# Mutating a minibinder against a PemK-like toxin

The target was a PemK-like, MazF-like toxin of a type II toxin-antitoxin system from Bacteroidia.

Target sequence: MYTPGNILYFTPFYFPDGGKVKNKYFIVLATSPENTLIATLPTSKDHIPAQIEKSHGCIDLPDINFNCYYFEAQKPITDEGRGFPLETYIYGPQVALFDKCKFKNLYSVQEIDYEIVGKLLEPEFVAIINCIKNSRTVKRKIRRALGATFKG

Starting binder sequence: NPAEDDRQIEEFKRKARGIARDPGRPKQRALLAGKLRGIIASPENSPAALRVKAFARELLAELEQ

Predicted starting complex, target first:
């Protein structure tokens, strides 16, 4: 189910370049026209500048062209009390468009190809959207689509 | 990593059998049948892919009976 705020876990995820195959979390941010998903693959890799104190939520540093949304490990973020097992990051440049039809065909069977981790709590989801849609590190087409979908 | 591939294949087999043999899940059984047909038709012929294809043919035959 590809609905805004859902977190999926692909087992495994097939990267488009045909490279490494690994399990990946996937956060649906929006559906755009023509069966396109706006989504992101959160990472456990920390690229936050060393002098910045990490706090759960948006870390936006426009002067150095840096944007991420930081999740504390194990902090509940879904309606069923789930969190990420590790410190986890959404980087603004890594928010992308995905073909929904291609994803449905490739990841067709729940419990085999993917699991639904849960739905983000509304305050968390709103914070993620605002962090991403307001950052110039995010591709212009994606910022426009999120701004149109999530006015305010 | 051959050990990771073996683990993923065995986990796939276990999950697929569980769905195939559950008559209360007709929608997921139909989706699984489509996936198994796609695996069989794939041009991939690595040793791991051939093992998965052999399993897919057996399970699809079970599903269609």
């Amino acid at each position: 189910m590809y609905t805004p705020g859902n977190i999926l876990y692909f087992t495994p995820f097939y990267f488009p370049d045909g490279g490494k195959v690994k399990n990946k979390y996937f956060i649906v941010l929006a559906t755009s026209p023509e069966n396109t998903l706006i989504a992101t693959l959160p990472t456990s890799k920390d690229h936050i500048p060393a002098q910045i104190e990490k706090s759960h939520g948006c870390i936006d540093l426009p002067d150095i062209n840096f944007n991420c949304y930081y999740f504390e490990a194990q902090k509940p973020i879904t309606d069923e009390g789930r969190g990420f097992p590790l410190e986890t990051y959404i980087y603004g440049p890594q928010v992308a468009l995905f073909d929904k039809c291609k994803f449905k065909n490739l990841y067709s069977v729940q419990e085999i190809d993917y699991e639904i981790v849960g739905k983000l709590l509304e305050p968390e989801f709103v914070a993620i959207i605002n962090c991403i849609k307001n950052s110039r590190t995010v591709k212009r087409k994606i910022r426009r689509a999120l701004g149109a979908t999530f006015k305010g | 990593n051959p050990a990771e591939d073996d683990r993923q294949i065995e986990e796939f087999k276990r999950k697929a059998r569980g769905i195939a043999r559950d008559p209360g899940r007709p929608k997921q059984r139909a989706l699984l049948a489509g996936k198994l047909r796609g695996i069989i038709a794939s041009p991939e012929n690595s040793p791991a892919a051939l093992r998965v294809k052999a399993f897919a043919r057996e399970l699809l035959a079970e599903l269609e009976q």

All structures and effects on binding described here came from computer prediction, not laboratory measurement.

## 1. Binder position 16

With leucine in place of Ala16, predicted binding moved downward. This alanine, in the binder's first helix, had only grazed Ile112 in a target loop. The leucine variant could not be placed reliably on the target, perhaps because the site had no room for a larger side chain. The starting binder remained the working design.

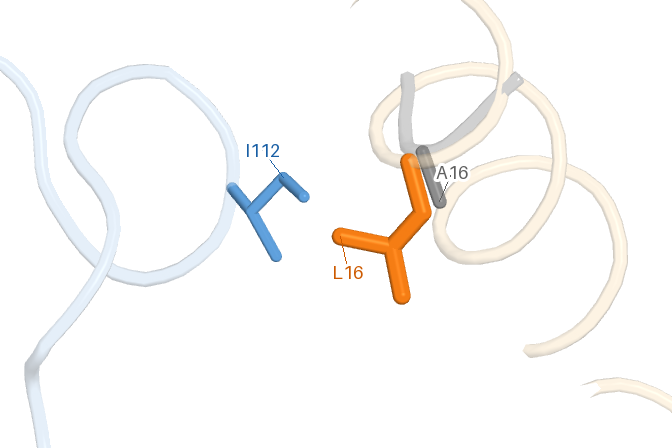
Leucine in place of Ala16 near target Ile112, overlaid on the earlier pose, with the old side chain gray, the new one orange and target residues blue. In every panel, a dashed line is a polar contact in that particular model; a bond that most other predictions lack is treated as absent in the text.

## 2. Binder position 28

Binding after putting lysine in place of Gln28 was reduced, by prediction. From the second helix, the glutamine had hydrogen-bonded to the backbone of target Gln110. Lysine can also donate hydrogen bonds, but this variant had no dependable binding geometry to explain the loss, and it was dropped.

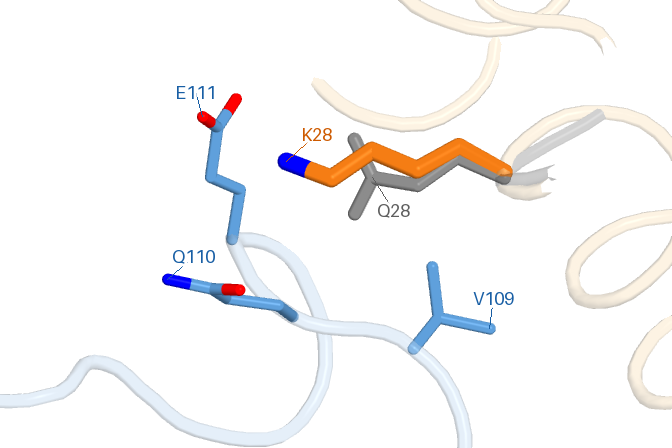
Lysine in place of Gln28, overlaid on the earlier pose beside target Val109, Gln110 and Glu111.

## 3. Binder positions 16, 19 and 35

For the variant with tyrosine in place of Ala16, phenylalanine in place of Ile19 and asparagine in place of Lys35, predicted affinity declined. Ala16 had brushed target Ile112, and Ile19 had rested against it. Lys35, in the second helix, had lain against target Val109 and formed a salt bridge with target Asp113.

No trustworthy complex emerged. Crowding by two rings and loss of the charge pair were both plausible causes, and none of the mutations was kept.

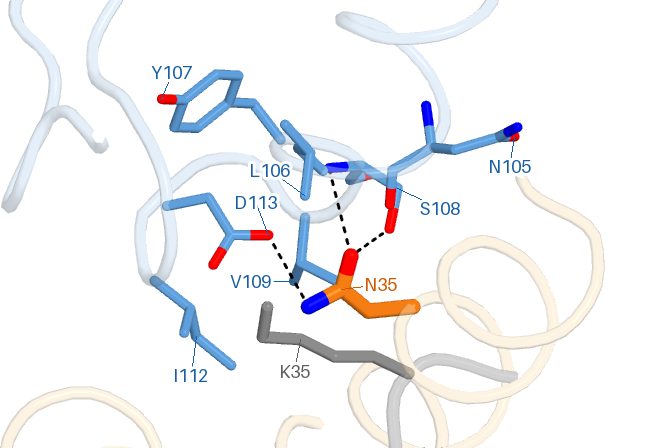
Asparagine in place of Lys35, with the target stretch from Asn105 to Val109, plus Ile112 and Asp113.

## 4. Binder positions 8, 12 and 31

With tyrosine in place of Gln8, tryptophan in place of Phe12 and glutamate in place of Leu31, predicted binding moved upward. Gln8, in the first helix, had hardly reached target Pro12, whereas tyrosine lay along the target loop of Val21, Lys22 and Asn23. One turn along, tryptophan kept phenylalanine's contact with target Ile112, added target Pro12 and hydrogen-bonded to target Asp113, using a ring NH that phenylalanine lacks. Glu31, in the second helix, only skimmed target Ser108 and Val109, as leucine had.

Elsewhere, binder Asp5 met target Val21, while binder Ala16 settled against target Ile112 and binder Lys15 hydrogen-bonded to that residue's backbone. The aromatics looked the likeliest contributors, although this variant could not separate the mutations. All three entered the working design.

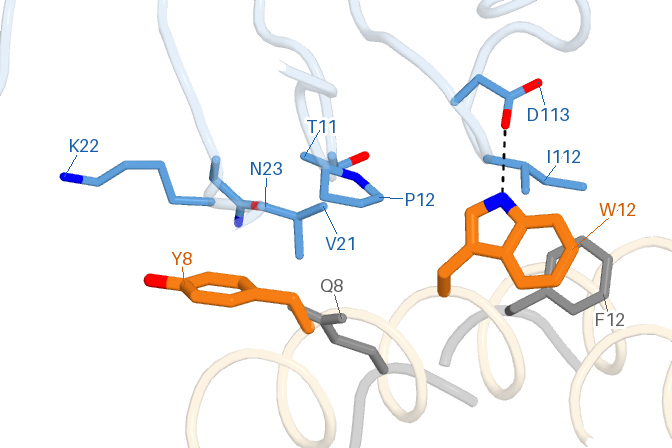
Tryptophan in place of Phe12 and tyrosine in place of Gln8, among target residues including Pro12, Val21, Lys22, Asn23, Ile112 and Asp113.

## 5. Binder positions 8, 28 and 35

Binding after putting arginine in place of Tyr8, aspartate in place of Gln28 and arginine in place of Lys35 was predicted to be sharply reduced. The binder lost the ring covering target Val21 to Asn23, and Gln28, by now only loosely near target Val109 and Gln110, became acidic. Arginine preserved Lys35's charge, but perhaps not its fit to target Asp113 and the backbone of target Leu106. With the placement uncertain, no single cause stood out, and the variant was discarded.

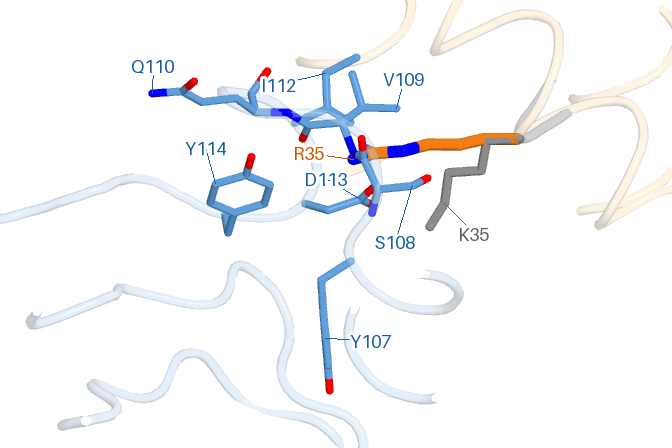
Arginine in place of Lys35, overlaid on the earlier pose near target residues including Val109, Ile112 and Asp113.

## 6. Binder positions 8, 31 and 35

For the variant with lysine in place of Tyr8 and serine in place of both Glu31 and Lys35, predicted affinity declined steeply. No reliable complex was found. Glu31 had made little contact, so the likelier costs were the missing tyrosine ring and a Ser35 too short and neutral to replace the salt bridge with target Asp113. The working design stayed unchanged.

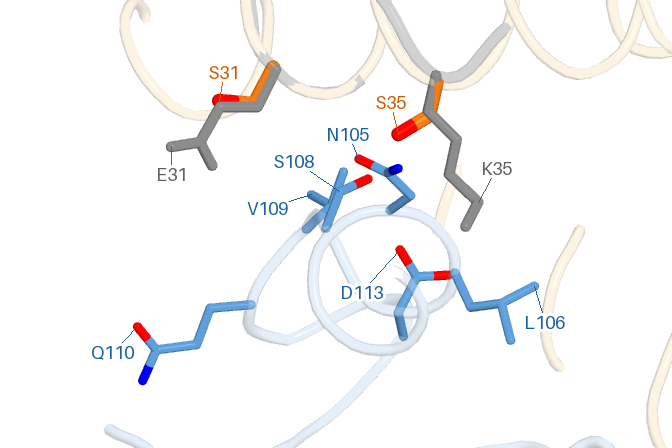
Serine in place of Lys35 and Glu31, overlaid on the earlier pose near target residues including Leu106, Ser108, Val109 and Asp113.

## 7. Binder position 8

With glutamine in place of Tyr8, predicted binding moved downward. This reversion left Trp12 and Glu31 intact, yet the binder no longer had a well-defined position on the target. That suggested the tyrosine's broad contact with target Val21, Lys22 and Asn23 mattered in its own right. Tyr8 stayed.

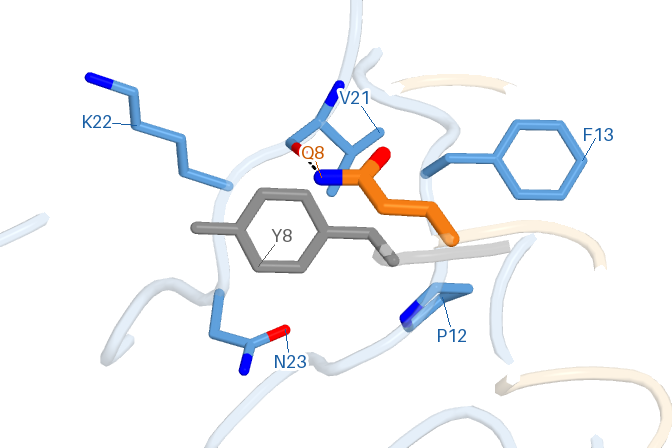
Glutamine in place of Tyr8, with target Pro12, Phe13, Val21, Lys22 and Asn23.

## 8. Binder position 35

Binding after putting isoleucine in place of Lys35 was greatly reduced in the prediction. Lysine had done three jobs: lying against target Val109, pairing with target Asp113 and hydrogen-bonding to the backbone of Leu106 in a target helix. Isoleucine could offer only nonpolar contact, and the variant gave no convincing complex. The long side chain with its charged tip appeared important, and lysine was retained.

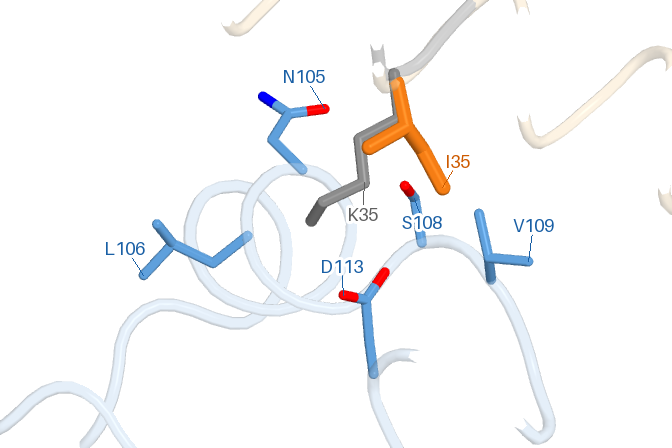
Isoleucine in place of Lys35, overlaid on the earlier pose with target Asn105, Leu106, Ser108, Val109 and Asp113.

## 9. Binder positions 16, 19 and 25

For the variant with glutamate in place of Ala16, methionine in place of Ile19 and lysine in place of Arg25, predicted affinity declined heavily. Ala16 and Ile19 had both sat against target Ile112, while Arg25, in a binder loop, had formed a salt bridge with target Glu111. A carboxylate may have been unwelcome beside that nonpolar side chain and its acidic neighbors. However, the binder's placement was unresolved and the other mutations could also have contributed. None was kept.

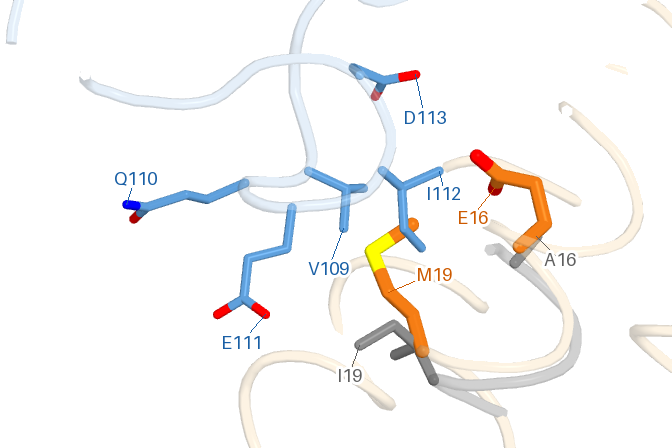
Glutamate in place of Ala16 and methionine in place of Ile19, overlaid on the earlier pose beside target Val109 through Asp113.

## 10. Binder position 15

With arginine in place of Lys15, predicted binding moved strongly upward. In the first helix, lysine had already touched target Ile112 and hydrogen-bonded to its backbone and to target Thr11. Arginine kept all of this and added a hydrogen bond to the Thr11 backbone. Its guanidinium group can donate in several directions, which probably let it bridge the two target loops more firmly. Although binder Asp5 lost contact with target Val21, this became the working design.

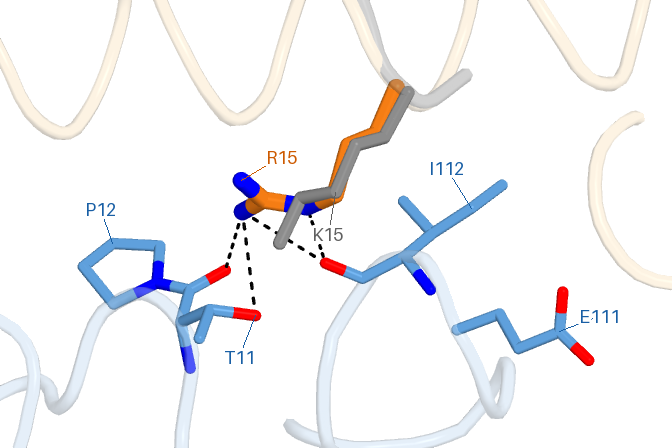
Arginine in place of Lys15, with target Thr11, Pro12, Glu111 and Ile112.

## 11. Binder position 15

Binding after putting phenylalanine in place of Arg15 was predicted to be much reduced. The ring could not replace arginine's hydrogen bonds to target Thr11 and Ile112. It made no lasting target contact, and the binder adopted a different pose, suggesting that those bonds had helped set its orientation. Arg15 stayed.

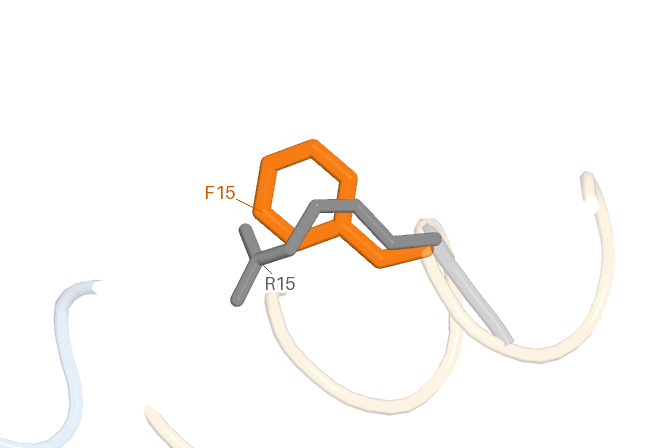
Phenylalanine in place of Arg15, with the old binder overlaid on the new pose and no target residue close enough to draw.

## 12. Binder position 8

For the variant with glutamine in place of Tyr8, now alongside Arg15, predicted affinity declined sharply. The tyrosine had been touching target Pro12 as well as Val21, Lys22 and Asn23, and without it the binder again could not be positioned with confidence. Arg15 apparently could not compensate for the missing ring, so the reversion was rejected.

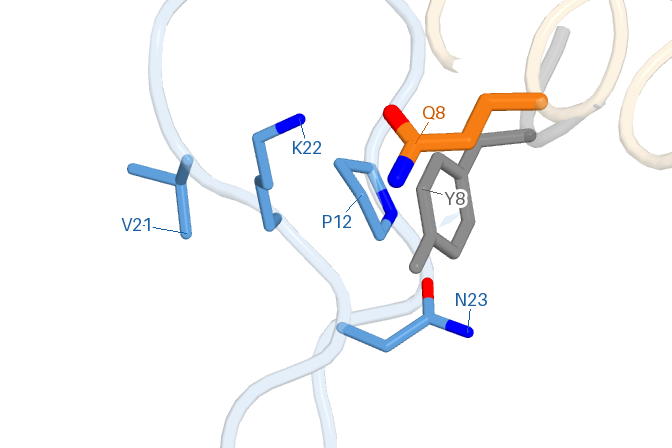
Glutamine in place of Tyr8, with target Pro12, Val21, Lys22 and Asn23.

## 13. Binder positions 6, 8 and 9

With isoleucine in place of Asp6, glutamate in place of Tyr8 and leucine in place of Ile9, predicted binding moved far downward. Position 6 lost its faint contact with target Lys20 and Val21. Glu8 still reached target Pro12 and Lys22, but no longer Val21 or Asn23. Ile9 had rested on target Val21, whereas leucine only brushed it, along with target Pro12 and Tyr14.

Binder Asp5 regained target Val21, but the first helix seemed to cover that loop less well overall. The set was dropped.

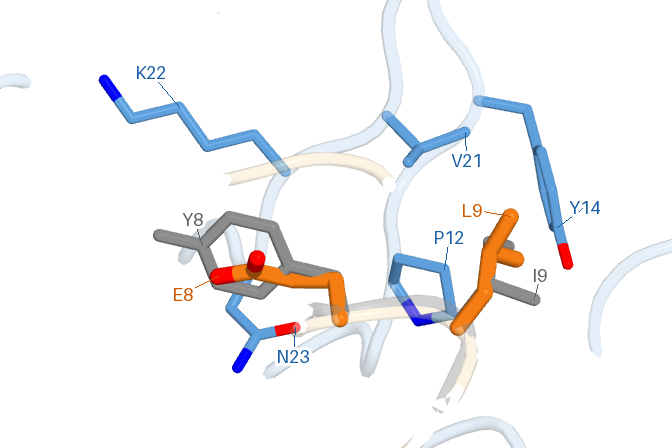
Glutamate in place of Tyr8 and leucine in place of Ile9, with target Pro12, Tyr14, Val21, Lys22 and Asn23.

## 14. Binder position 28

Binding after putting lysine in place of Gln28 was improved this time, by prediction. Lysine made the same hydrogen bond to the backbone of target Gln110, and binder Asp5 picked up target Val21. These contacts did not really explain the gain. A positive charge near target Glu111 may have helped, but the same mutation had hurt in variant 2, so any benefit evidently depended on the rest of the interface. Lys28 joined the working design.

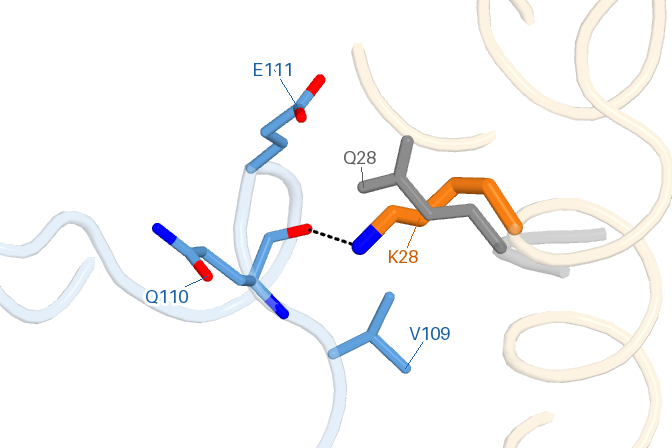
Lysine in place of Gln28, with target Val109, Gln110 and Glu111.

## 15. Binder positions 2, 15 and 16

For the variant with threonine in place of Pro2, glutamine in place of Arg15 and isoleucine in place of Ala16, predicted affinity declined greatly. No credible complex was obtained. Pro2 had made only slight contact with target Lys20, so suspicion fell on the other two mutations. Glutamine may have been too short to link target Thr11 and Ile112, and isoleucine too bulky against target Ile112. None was carried forward.

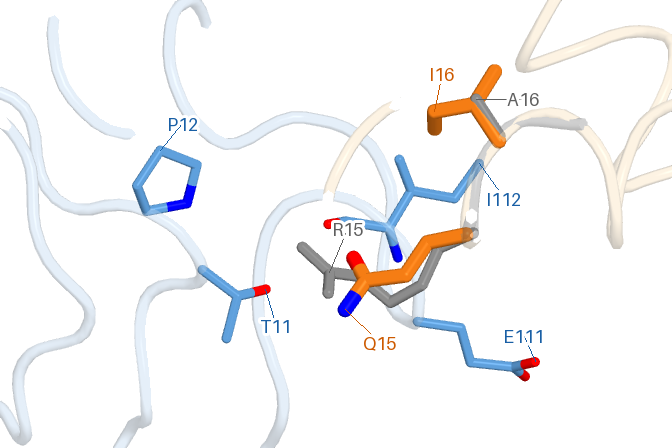
Glutamine in place of Arg15 and isoleucine in place of Ala16, overlaid on the earlier pose with target Thr11, Pro12, Glu111 and Ile112.

## 16. Binder position 48

With methionine in place of Ala48, predicted binding stayed about level. The alanine, in the third helix, had made no consistent target contact. Methionine reached target Gly19 and Val21, while binder Asp5 lost target Lys20. One peripheral contact may simply have offset another, and the working design kept alanine.

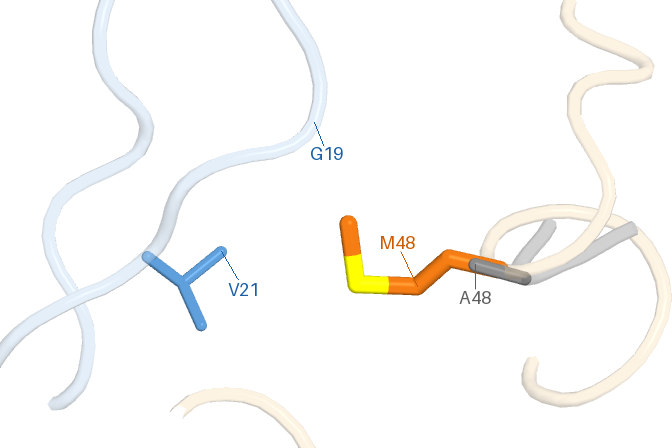
Methionine in place of Ala48, with target Gly19 and Val21.

## 17. Binder position 12

Binding after putting phenylalanine in place of Trp12 was reduced, according to the prediction. Phenylalanine still met target Ile112 but lost target Pro12 and the hydrogen bond to target Asp113. Binder Tyr8 gained target Pro12 while losing target Asn23, and binder Asp5 slipped off target Lys20 and Val21. Tryptophan's larger ring and NH donor both seemed useful, and it was retained.

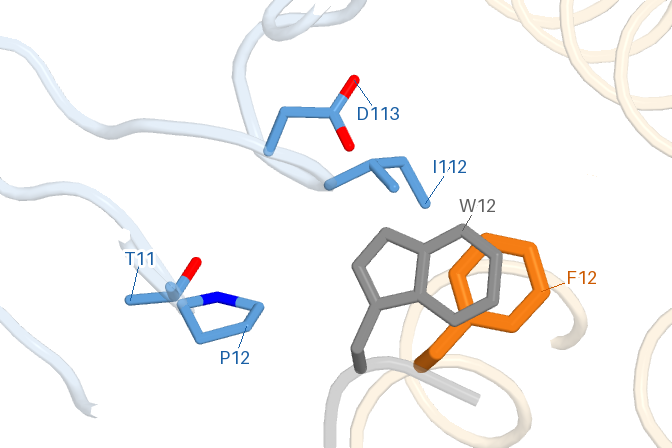
Phenylalanine in place of Trp12, with target Thr11, Pro12, Ile112 and Asp113.

## What this target wanted from a binder

The best design was variant 14, carrying Tyr8, Trp12, Arg15, Lys28 and Glu31. It was predicted to bind far better than the starting binder, with a confidently modelled interface.

Final binder sequence: NPAEDDRYIEEWKRRARGIARDPGRPKKRAELAGKLRGIIASPENSPAALRVKAFARELLAELEQ

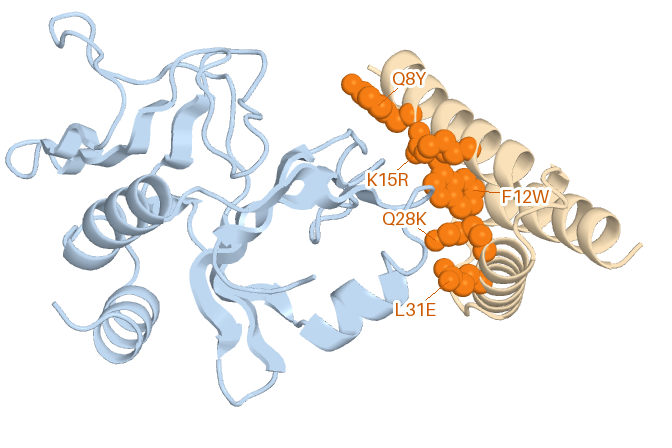
The final complex, with the target pale blue, the binder pale orange and side chains that differ from the start as orange spheres.

The predictions favored a binder that surrounded target Ile112 with nonpolar surface, supplied by Trp12, Ala16, Ile19 and Leu32, and placed hydrogen-bond donors around it. Single mutations supported tryptophan at position 12, reaching target Pro12 and Asp113, and arginine at 15, linking target Thr11 to the Ile112 backbone. They also supported tyrosine at 8, which covered the target's Val21 to Asn23 loop with help from binder Asp5 and Ile9.

Positive side chains suited the target's acidic stretch. Binder Lys35 paired with target Asp113, and binder Arg25, never tested alone, paired with target Glu111. Lysine at 28 helped only in the later background, and binder Glu31 lay against target Val109 without a demonstrated benefit of its own.

The predictions argued against enlarging Ala16, giving up the ring at 8, shrinking Trp12, or replacing Arg15 or Lys35 with nonpolar residues. Extra contact at the edge, as with methionine at 48, brought no predicted gain.